A tryptophan on one of the helices of the target, an endo-1,4-beta-xylanase from Bacteroidota, lay at the heart of this site, with a proline and a leucine close by and charged residues around them. The binder was an 84-residue minibinder that laid its β-strands across this surface. All structures and outcomes here were model predictions, and experiments might show different effects on binding.

Target sequence: MLLLVSYADYVEKSLQWAHAANPEATLLINEYNSIPKVSVRSRYARLMKELQKRNAPLSGIGIQAHEPREAWFSPEDLWKTYDLYYGMGFPIHITELMPQSSGKEITGGWRTGKWTEAAQAEFADQFFRLSFGHPGLASINWWGFSERDIWLPGGGLVDKEYNPKPVYDALDKLINKTWKTNLIAQTGKDGKIQFNGFFGDYDIKLTTVDGKVHVFQFHVGKDETNSKVFTVND

Starting design: MRYRYRAAFDGDRLILYVVDEDDDDDDDEEAYEAESRRLPDDPDRLEAVAFLPDDAVFLFRVRVVDGVVTILRVRAAFPEPRPR

Backbone model:
Amino acid sequence: MLLLVSYADYVEKSLQWAHAANPEATLLINEYNSIPKVSVRSRYARLMKELQKRNAPLSGIGIQAHEPREAWFSPEDLWKTYDLYYGMGFPIHITELMPQSSGKEITGGWRTGKWTEAAQAEFADQFFRLSFGHPGLASINWWGFSERDIWLPGGGLVDKEYNPKPVYDALDKLINKTWKTNLIAQTGKDGKIQFNGFFGDYDIKLTTVDGKVHVFQFHVGKDETNSKVFTVND
Amino acid sequence: MRYRYRAAFDGDRLILYVVDEDDDDDDDEEAYEAESRRLPDDPDRLEAVAFLPDDAVFLFRVRVVDGVVTILRVRAAFPEPRPR
Repeated sequence: MLLLVSYADYVEKSLQWAHAANPEATLLINEYNSIPKVSVRSRYARLMKELQKRNAPLSGIGIQAHEPREAWFSPEDLWKTYDLYYGMGFPIHITELMPQSSGKEITGGWRTGKWTEAAQAEFADQFFRLSFGHPGLASINWWGFSERDIWLPGGGLVDKEYNPKPVYDALDKLINKTWKTNLIAQTGKDGKIQFNGFFGDYDIKLTTVDGKVHVFQFHVGKDETNSKVFTVND
Repeated sequence: MRYRYRAAFDGDRLILYVVDEDDDDDDDEEAYEAESRRLPDDPDRLEAVAFLPDDAVFLFRVRVVDGVVTILRVRAAFPEPRPR
């Protein structure tokens, strides 16, 4: 109880400072292990209650969802977690989803075997389907894209040669519906853009510095490379 | 509200049977294989999930006593487009 109050003081102050600096910002707290571990889930909920009591400027709840890395928690554990936090009045954001095709043993009590690429794909499929079905889920962020630049090895959607992994195909199948990814972005100095988004058909409008618009189309699909080079004559 | 549910084992496989109550002239049951696990605190209860081909998901609980499967609850999740 005393430790909770001291930690809540720190978190409240941090939220108040962030809000004062930018009143329009969406402010989240973030946590790991809240899905597979009841003790963490409960402790996070107690912090949320205390922050609500204090009227802290908290906009929603972040769940990192990459720890513990080997745990395949049950579908009901996921939904119980969503029910608990959403029932307290918070939209839920999955901030750092990255199941790894690591080859390590599956833990967590729902599945057995090893974290193969097929297991990674099946976990992602289940996670997205369960999450899209829950009214409290506000966003899912997959933490990375290519194994070439990935934070955690084996967590990418495509391999180092930009070939789709099975997880890419699983997510493509799920989001190959009416939902589209709409992005406005600028290339970096190297001429590359990286983003986390849904798969599907893309219309690309590239505006060069002279104001000319070039239109490209490509399909991000099953068993296809999601990295494309477009050449413009400037 | 529009669906009636039952569950049974076919060998070792837990099957969820679903009837669409809006189809009054047809009592055909759709059958879906489920994954399940015993609850840690109650060996007679299973938590279960069925992932349907049309992307719907049913989360349900059953009690199994003397081979009889009783559904305790069902929650359905259907994918929806999300506005940007």

Changes always refer to binder residues, and the residues they touched belong to the target.

## Trial 1: E35I/V57K

In the starting design, strand residue E35 hydrogen-bonded to and lay against the target's W110 and formed a salt bridge with R111, though it also sat near the like-charged E122. V57, on another strand, rested on the target's R129. The double change was predicted to impair binding, and the starting design remained the running best.

The variant could not be placed on the target with confidence. Isoleucine cannot make glutamate's polar bonds, and lysine would bring a positive charge up to R129, so either change could have been responsible.

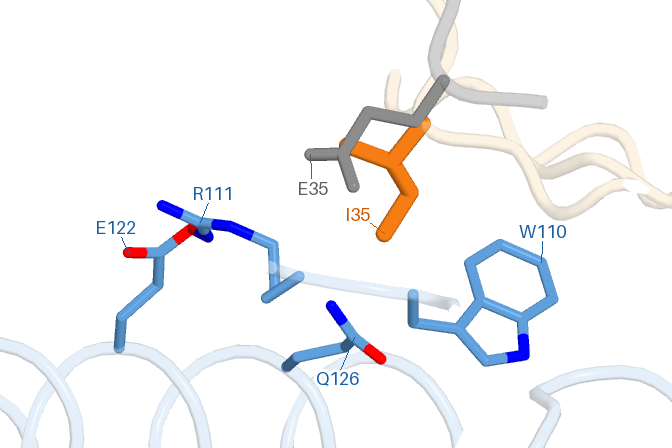
E35I with target W110, R111, E122 and Q126; in the close-ups, the old side chain is gray, the new one orange and the target's residues blue. Each close-up shows one of several predicted models, with close polar atoms joined by dashes; only those that persist from model to model count as bonds in the text.

## Trial 2: F51Q/A77D

The binder's F51 lay across the target's Q126, R129 and L130, while A77, on another strand, sat against W79 and G133. This variant was a far poorer predicted binder and was dropped.

No reliable binding arrangement emerged. Both changes put polar groups in place of nonpolar ones, and covering an amide or a carboxylate without a hydrogen-bond partner is costly. That was a plausible cause, though the two effects could not be separated.

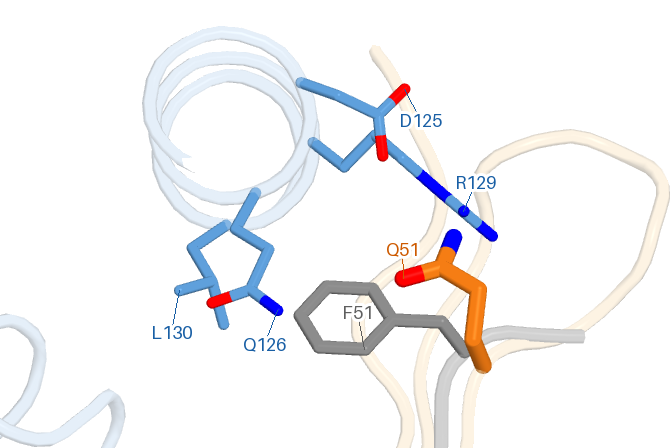
F51Q, laid onto the earlier design's pose, with target D125, Q126, R129 and L130.

## Trial 3: L59H/R82V

Strand residue L59 nestled among the target's P75, W79 and L130, whereas loop residue R82 had no lasting contact with the target. Together the changes were predicted to impair binding severely, and neither was kept.

The variant's position on the target was uncertain. L59H was the likelier cause, since it brought a polar ring into a hydrophobic cluster, but a contribution from R82V could not be excluded.

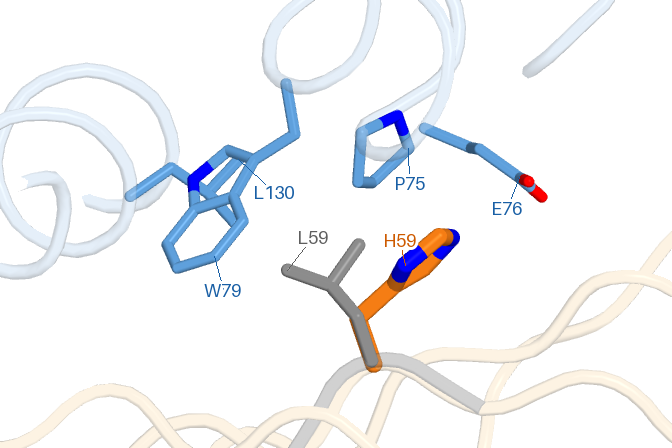
L59H, laid onto the earlier design's pose, with target P75, E76, W79 and L130.

## Trial 4: F51S

This change alone replaced the binder's phenyl ring that covered the target's Q126, R129 and L130. The result was a much poorer predicted binder than the starting design, which stayed in place.

Again there was no dependable model of the complex. Serine is small and polar, and probably left L130 and the aliphatic stretch of R129 uncovered. Together with the glutamine variant, this suggested that position 51 needed a large nonpolar side chain.

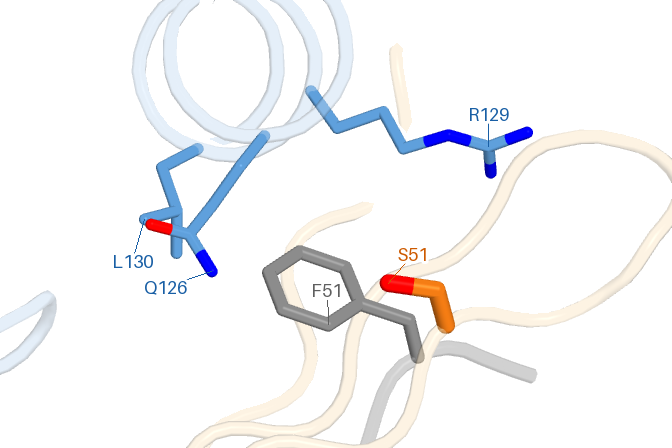
F51S with target Q126, R129 and L130.

## Trial 5: R75E

The binder's R75, on a strand, leaned on the target's W79 and formed a salt bridge with D83. Reversing its charge was predicted to improve binding, and the variant became the running best.

E75 still touched W79, but the salt bridge was gone and the binder shifted on the target. In the new position, its F51 reached P75, its D54 paired with K173, and its D55 made a hydrogen bond with R129 involving the backbone. The benefit probably came from this reseating more than from any bond made by glutamate itself.

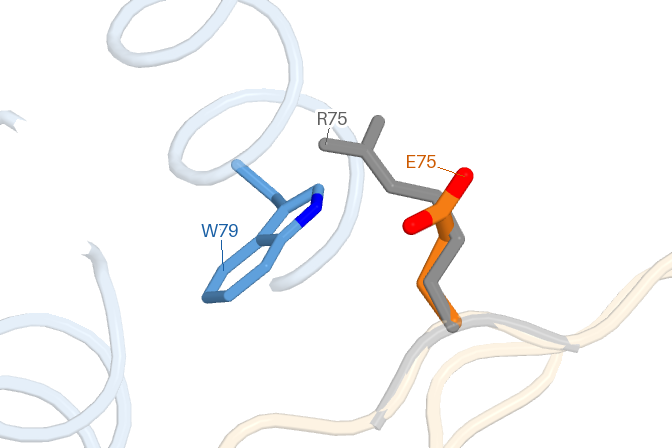
R75E with target W79, the old binder laid onto the new pose.

## Trial 6: L59Y

With E75 in place, tyrosine replaced the binder's leucine that sat among the target's P75, W79 and L130. The change was predicted to impair binding greatly and was discarded.

The model found no convincing placement for the variant. Tyrosine, like histidine, has a rigid ring and a polar group, and this spot seemed better suited to a compact, branched hydrocarbon.

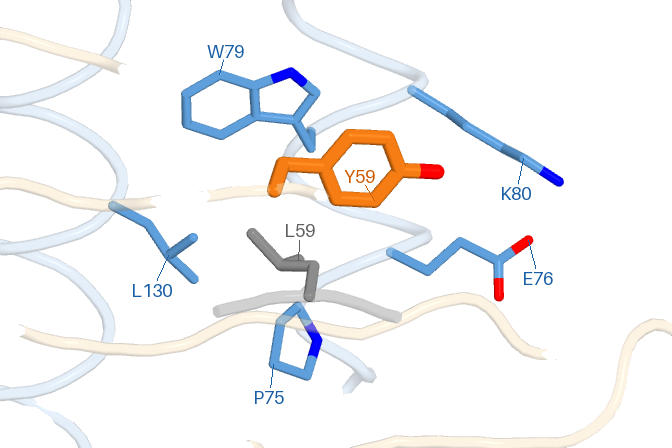
L59Y with target P75, E76, W79, K80 and L130.

## Trial 7: P79G/P81I

Both prolines lay in the loop near the binder's C-terminus, P79 against the target's F132 and W179, and P81 against F199. Replacing them gave a better predicted binder, and both changes were carried forward.

G79 formed a main-chain hydrogen bond with the target's F199, and I81 kept a nonpolar contact with the same residue. The binder's D55 came to rest on F198, while the D54 salt bridge to K173 and the V57 contact with R129 were lost. Glycine has the backbone NH and flexibility that proline lacks, which may have let the loop settle, although this trial did not apportion the credit.

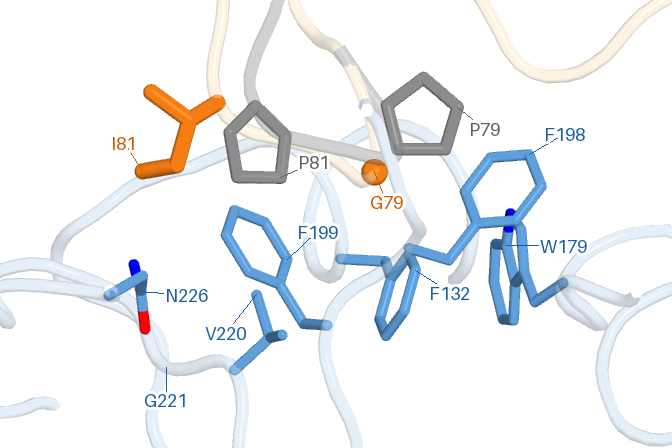
P79G/P81I with target F132, W179, F198, F199, V220, G221 and N226.

## Trial 8: A77V/E80F

The binder's A77 touched the target's W79 and G133, and loop residue E80 lay against F198. This pair was predicted to improve binding, making the variant the new running best.

V77 met the same partners as alanine, with more nonpolar bulk, and F80 spread over both N196 and F198. Elsewhere, the binder's R37 gained a hydrogen bond to the backbone of G108, and V57 returned to R129. Valine may have filled the space beside W79 more fully, and an aromatic ring probably suited F198 better than a carboxylate had.

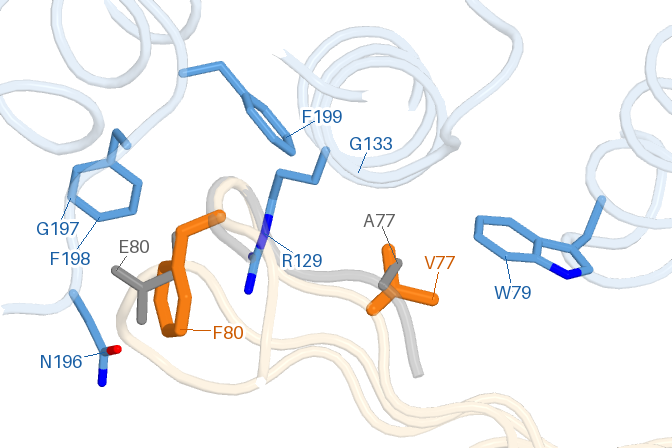
A77V/E80F with target W79, R129, G133, N196, G197, F198 and F199.

## Trial 9: L52K/I81A

Loop residue L52 made a backbone hydrogen bond with the target's R129, and I81 now lay against F199 and K222. The variant was a poorer predicted binder, so the running best stood.

K52 preserved the backbone bond, but A81 only grazed F199 and its neighbours. The binder's F51 lost contact with L130, and a backbone hydrogen bond with R129 passed from D54 to D55. Reduced packing at position 81 was a likely cause, though placing lysine near R129 may also have mattered.

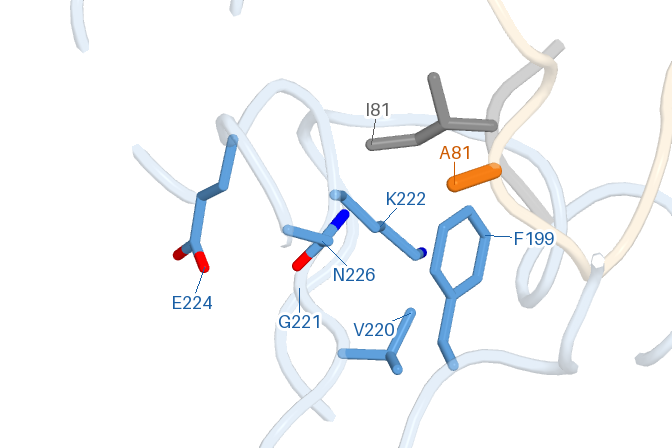
I81A with target F199, V220, G221, K222, E224 and N226.

## Trial 10: V77A

This change restored alanine where the binder's V77 met the target's W79 and G133, leaving F80 in place. It was predicted to impair binding, and valine was retained.

A77 touched the same residues, so the partners alone did not explain the difference. The comparison did show that valine contributed in its own right, presumably through a snugger fit.

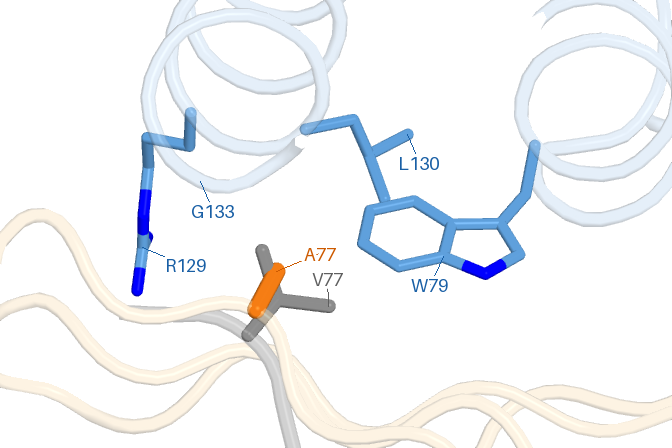
V77A with target W79, R129, L130 and G133.

## Trial 11: G79P/F80I

In the binder's C-terminal loop, G79 was bonded main chain to main chain with the target's F199, and F80 covered N196 and F198. Changing both produced a poorer predicted binder, which was set aside.

P79 lay against W179 and F198, while I80 moved to G133, H134, P135 and F199 and made a main-chain hydrogen bond with F132. The binder's D54 lost its backbone bond with R129, and D55 lost its hydrogen bond to W179 and its contact with F198. The rearranged loop apparently did not make up for these losses.

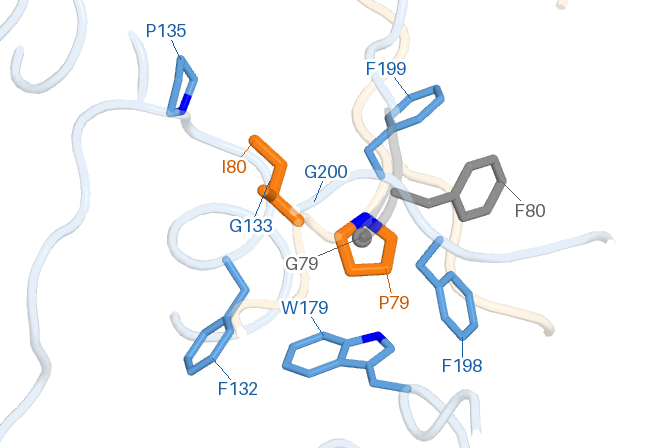
F80I/G79P with target F132, G133, P135, W179, F198, F199 and G200, the old binder laid onto the new pose.

## Trial 12: A76V/G79P

Strand residue A76 had no persistent target contact, and G79 held its main-chain bond to the target's F199. The combination was predicted to impair binding and was not adopted.

V76 also stayed clear of the target. P79 touched F132, W179 and F198 but made no bond to F199, and the same D54 and D55 interactions disappeared as in the previous trial. This pointed toward proline, although an indirect effect of valine remained possible.

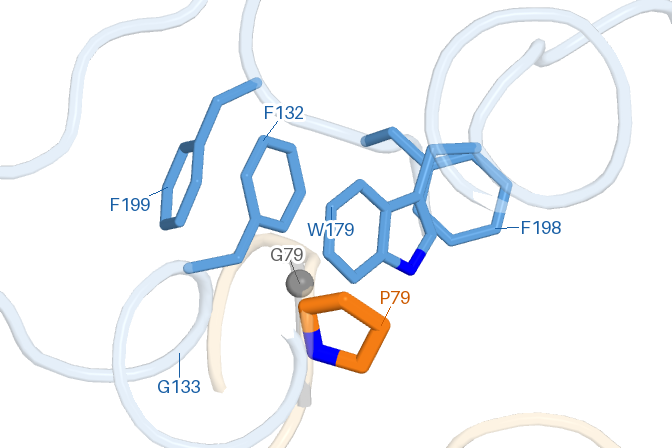
G79P with target F132, G133, W179, F198 and F199.

## Trial 13: V77A/G79P

The binder's V77 had rested on the target's W79 and G133, and G79 had bonded to the main chain of F199. With both reverted, the design was a poorer predicted binder than the running best, which was kept.

A77 held the same partners, and P79 touched F132, W179 and F198, this time keeping a main-chain bond with F199. The binder's R37 lost its hold on G109, its R73 approached the like-charged K80, and D54 lost its bond with R129. New hydrogen bonds from D55 to R129 and from E75 to W79 apparently did not compensate. Since V77A was unfavorable alone, proline's share was unclear.

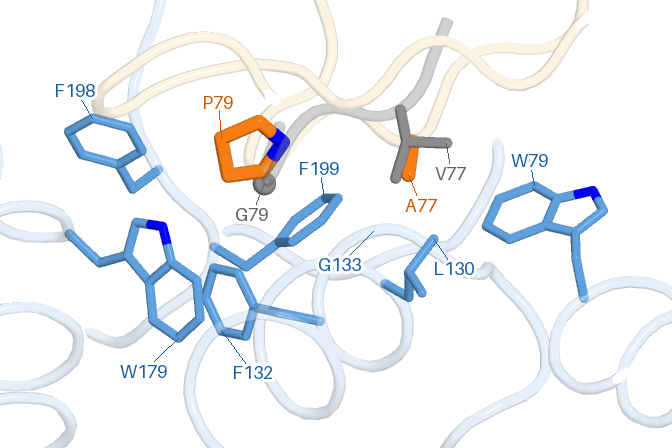
G79P/V77A with target W79, L130, F132, G133, W179, F198 and F199.

## Trial 14: D55V/F80I

Loop residue D55 hydrogen-bonded to the target's W179 and lay against F198, which F80 also touched along with N196. These changes were predicted to impair binding sharply, and both were dropped.

V55 stayed on F198 but lost the bond to W179, and I80 touched G197 and F198 but not N196. Removing a polar anchor and a broad aromatic face around F198 probably explained the drop, though neither change was tested alone.

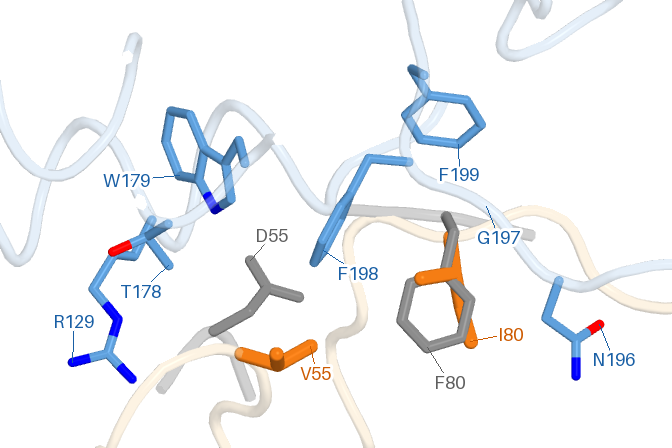
F80I/D55V with target R129, T178, W179, N196, G197, F198 and F199.

## Trial 15: G79P

Here proline alone replaced the binder's glycine that bonded to the main chain of the target's F199. The outcome was a poorer predicted binder, and glycine stayed.

P79 lay against F132, W179 and F198 without the F199 bond, and the binder again lost the links from D54 to R129 and from D55 to W179 and F198. The D54 bond had vanished in every return to proline, even when the F199 bond survived. Proline's stiffness therefore seemed to disturb how the neighbouring loop met the target.

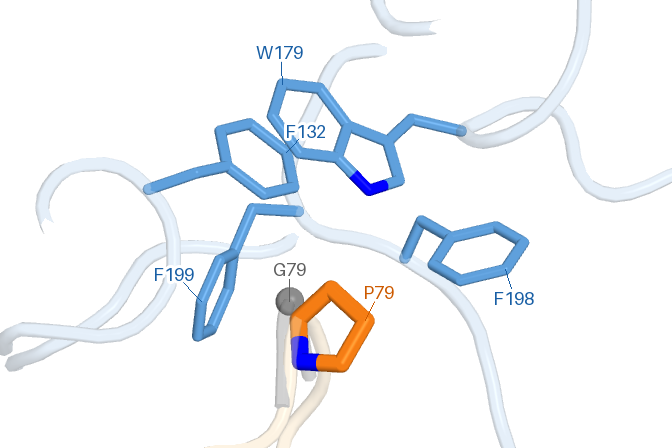
G79P with target F132, W179, F198 and F199.

## The overall best

The best design came from trial 8 and carried R75E/A77V/P79G/E80F/P81I. It was a far better predicted binder than the starting design, and its interface was modelled with confidence.

Final design: MRYRYRAAFDGDRLILYVVDEDDDDDDDEEAYEAESRRLPDDPDRLEAVAFLPDDAVFLFRVRVVDGVVTILRVEAVFGFIRPR

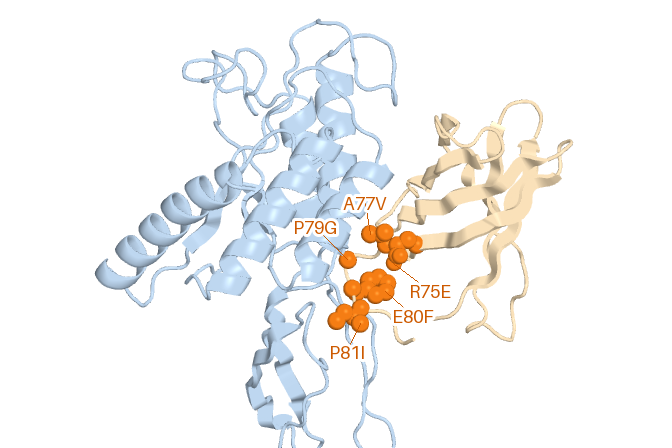
The whole final complex, with the target pale blue, the binder pale orange and the side chains that differ from the start as orange spheres.

## What the target wanted

The predictions favored a nonpolar core over the target's P75, W79, L130 and G133, supplied by the binder's F51, L59 and V77, with V49 and V57 alongside. Position 51 suited a large aromatic, 59 a branched aliphatic, and 77 valine over alanine. Beside this core, glutamate was preferred to arginine at binder position 75.

Around the target's W179, F198 and F199, the predictions favored a flexible G79 followed by bulky hydrophobic residues, F80 and I81, with D55 bonding to W179. The support for those last three came only from paired changes. The best design also kept backbone bonds between its 52–56 loop and R129, and a polar rim in which E35 paired with R111, R37 bonded to G108 and G109, E47 bonded to S74, and R61 and R73 paired with E76. Most of that rim went untested.

The clearest things to avoid, according to the predictions, were small or polar side chains at binder position 51, polar rings at 59 and proline at 79.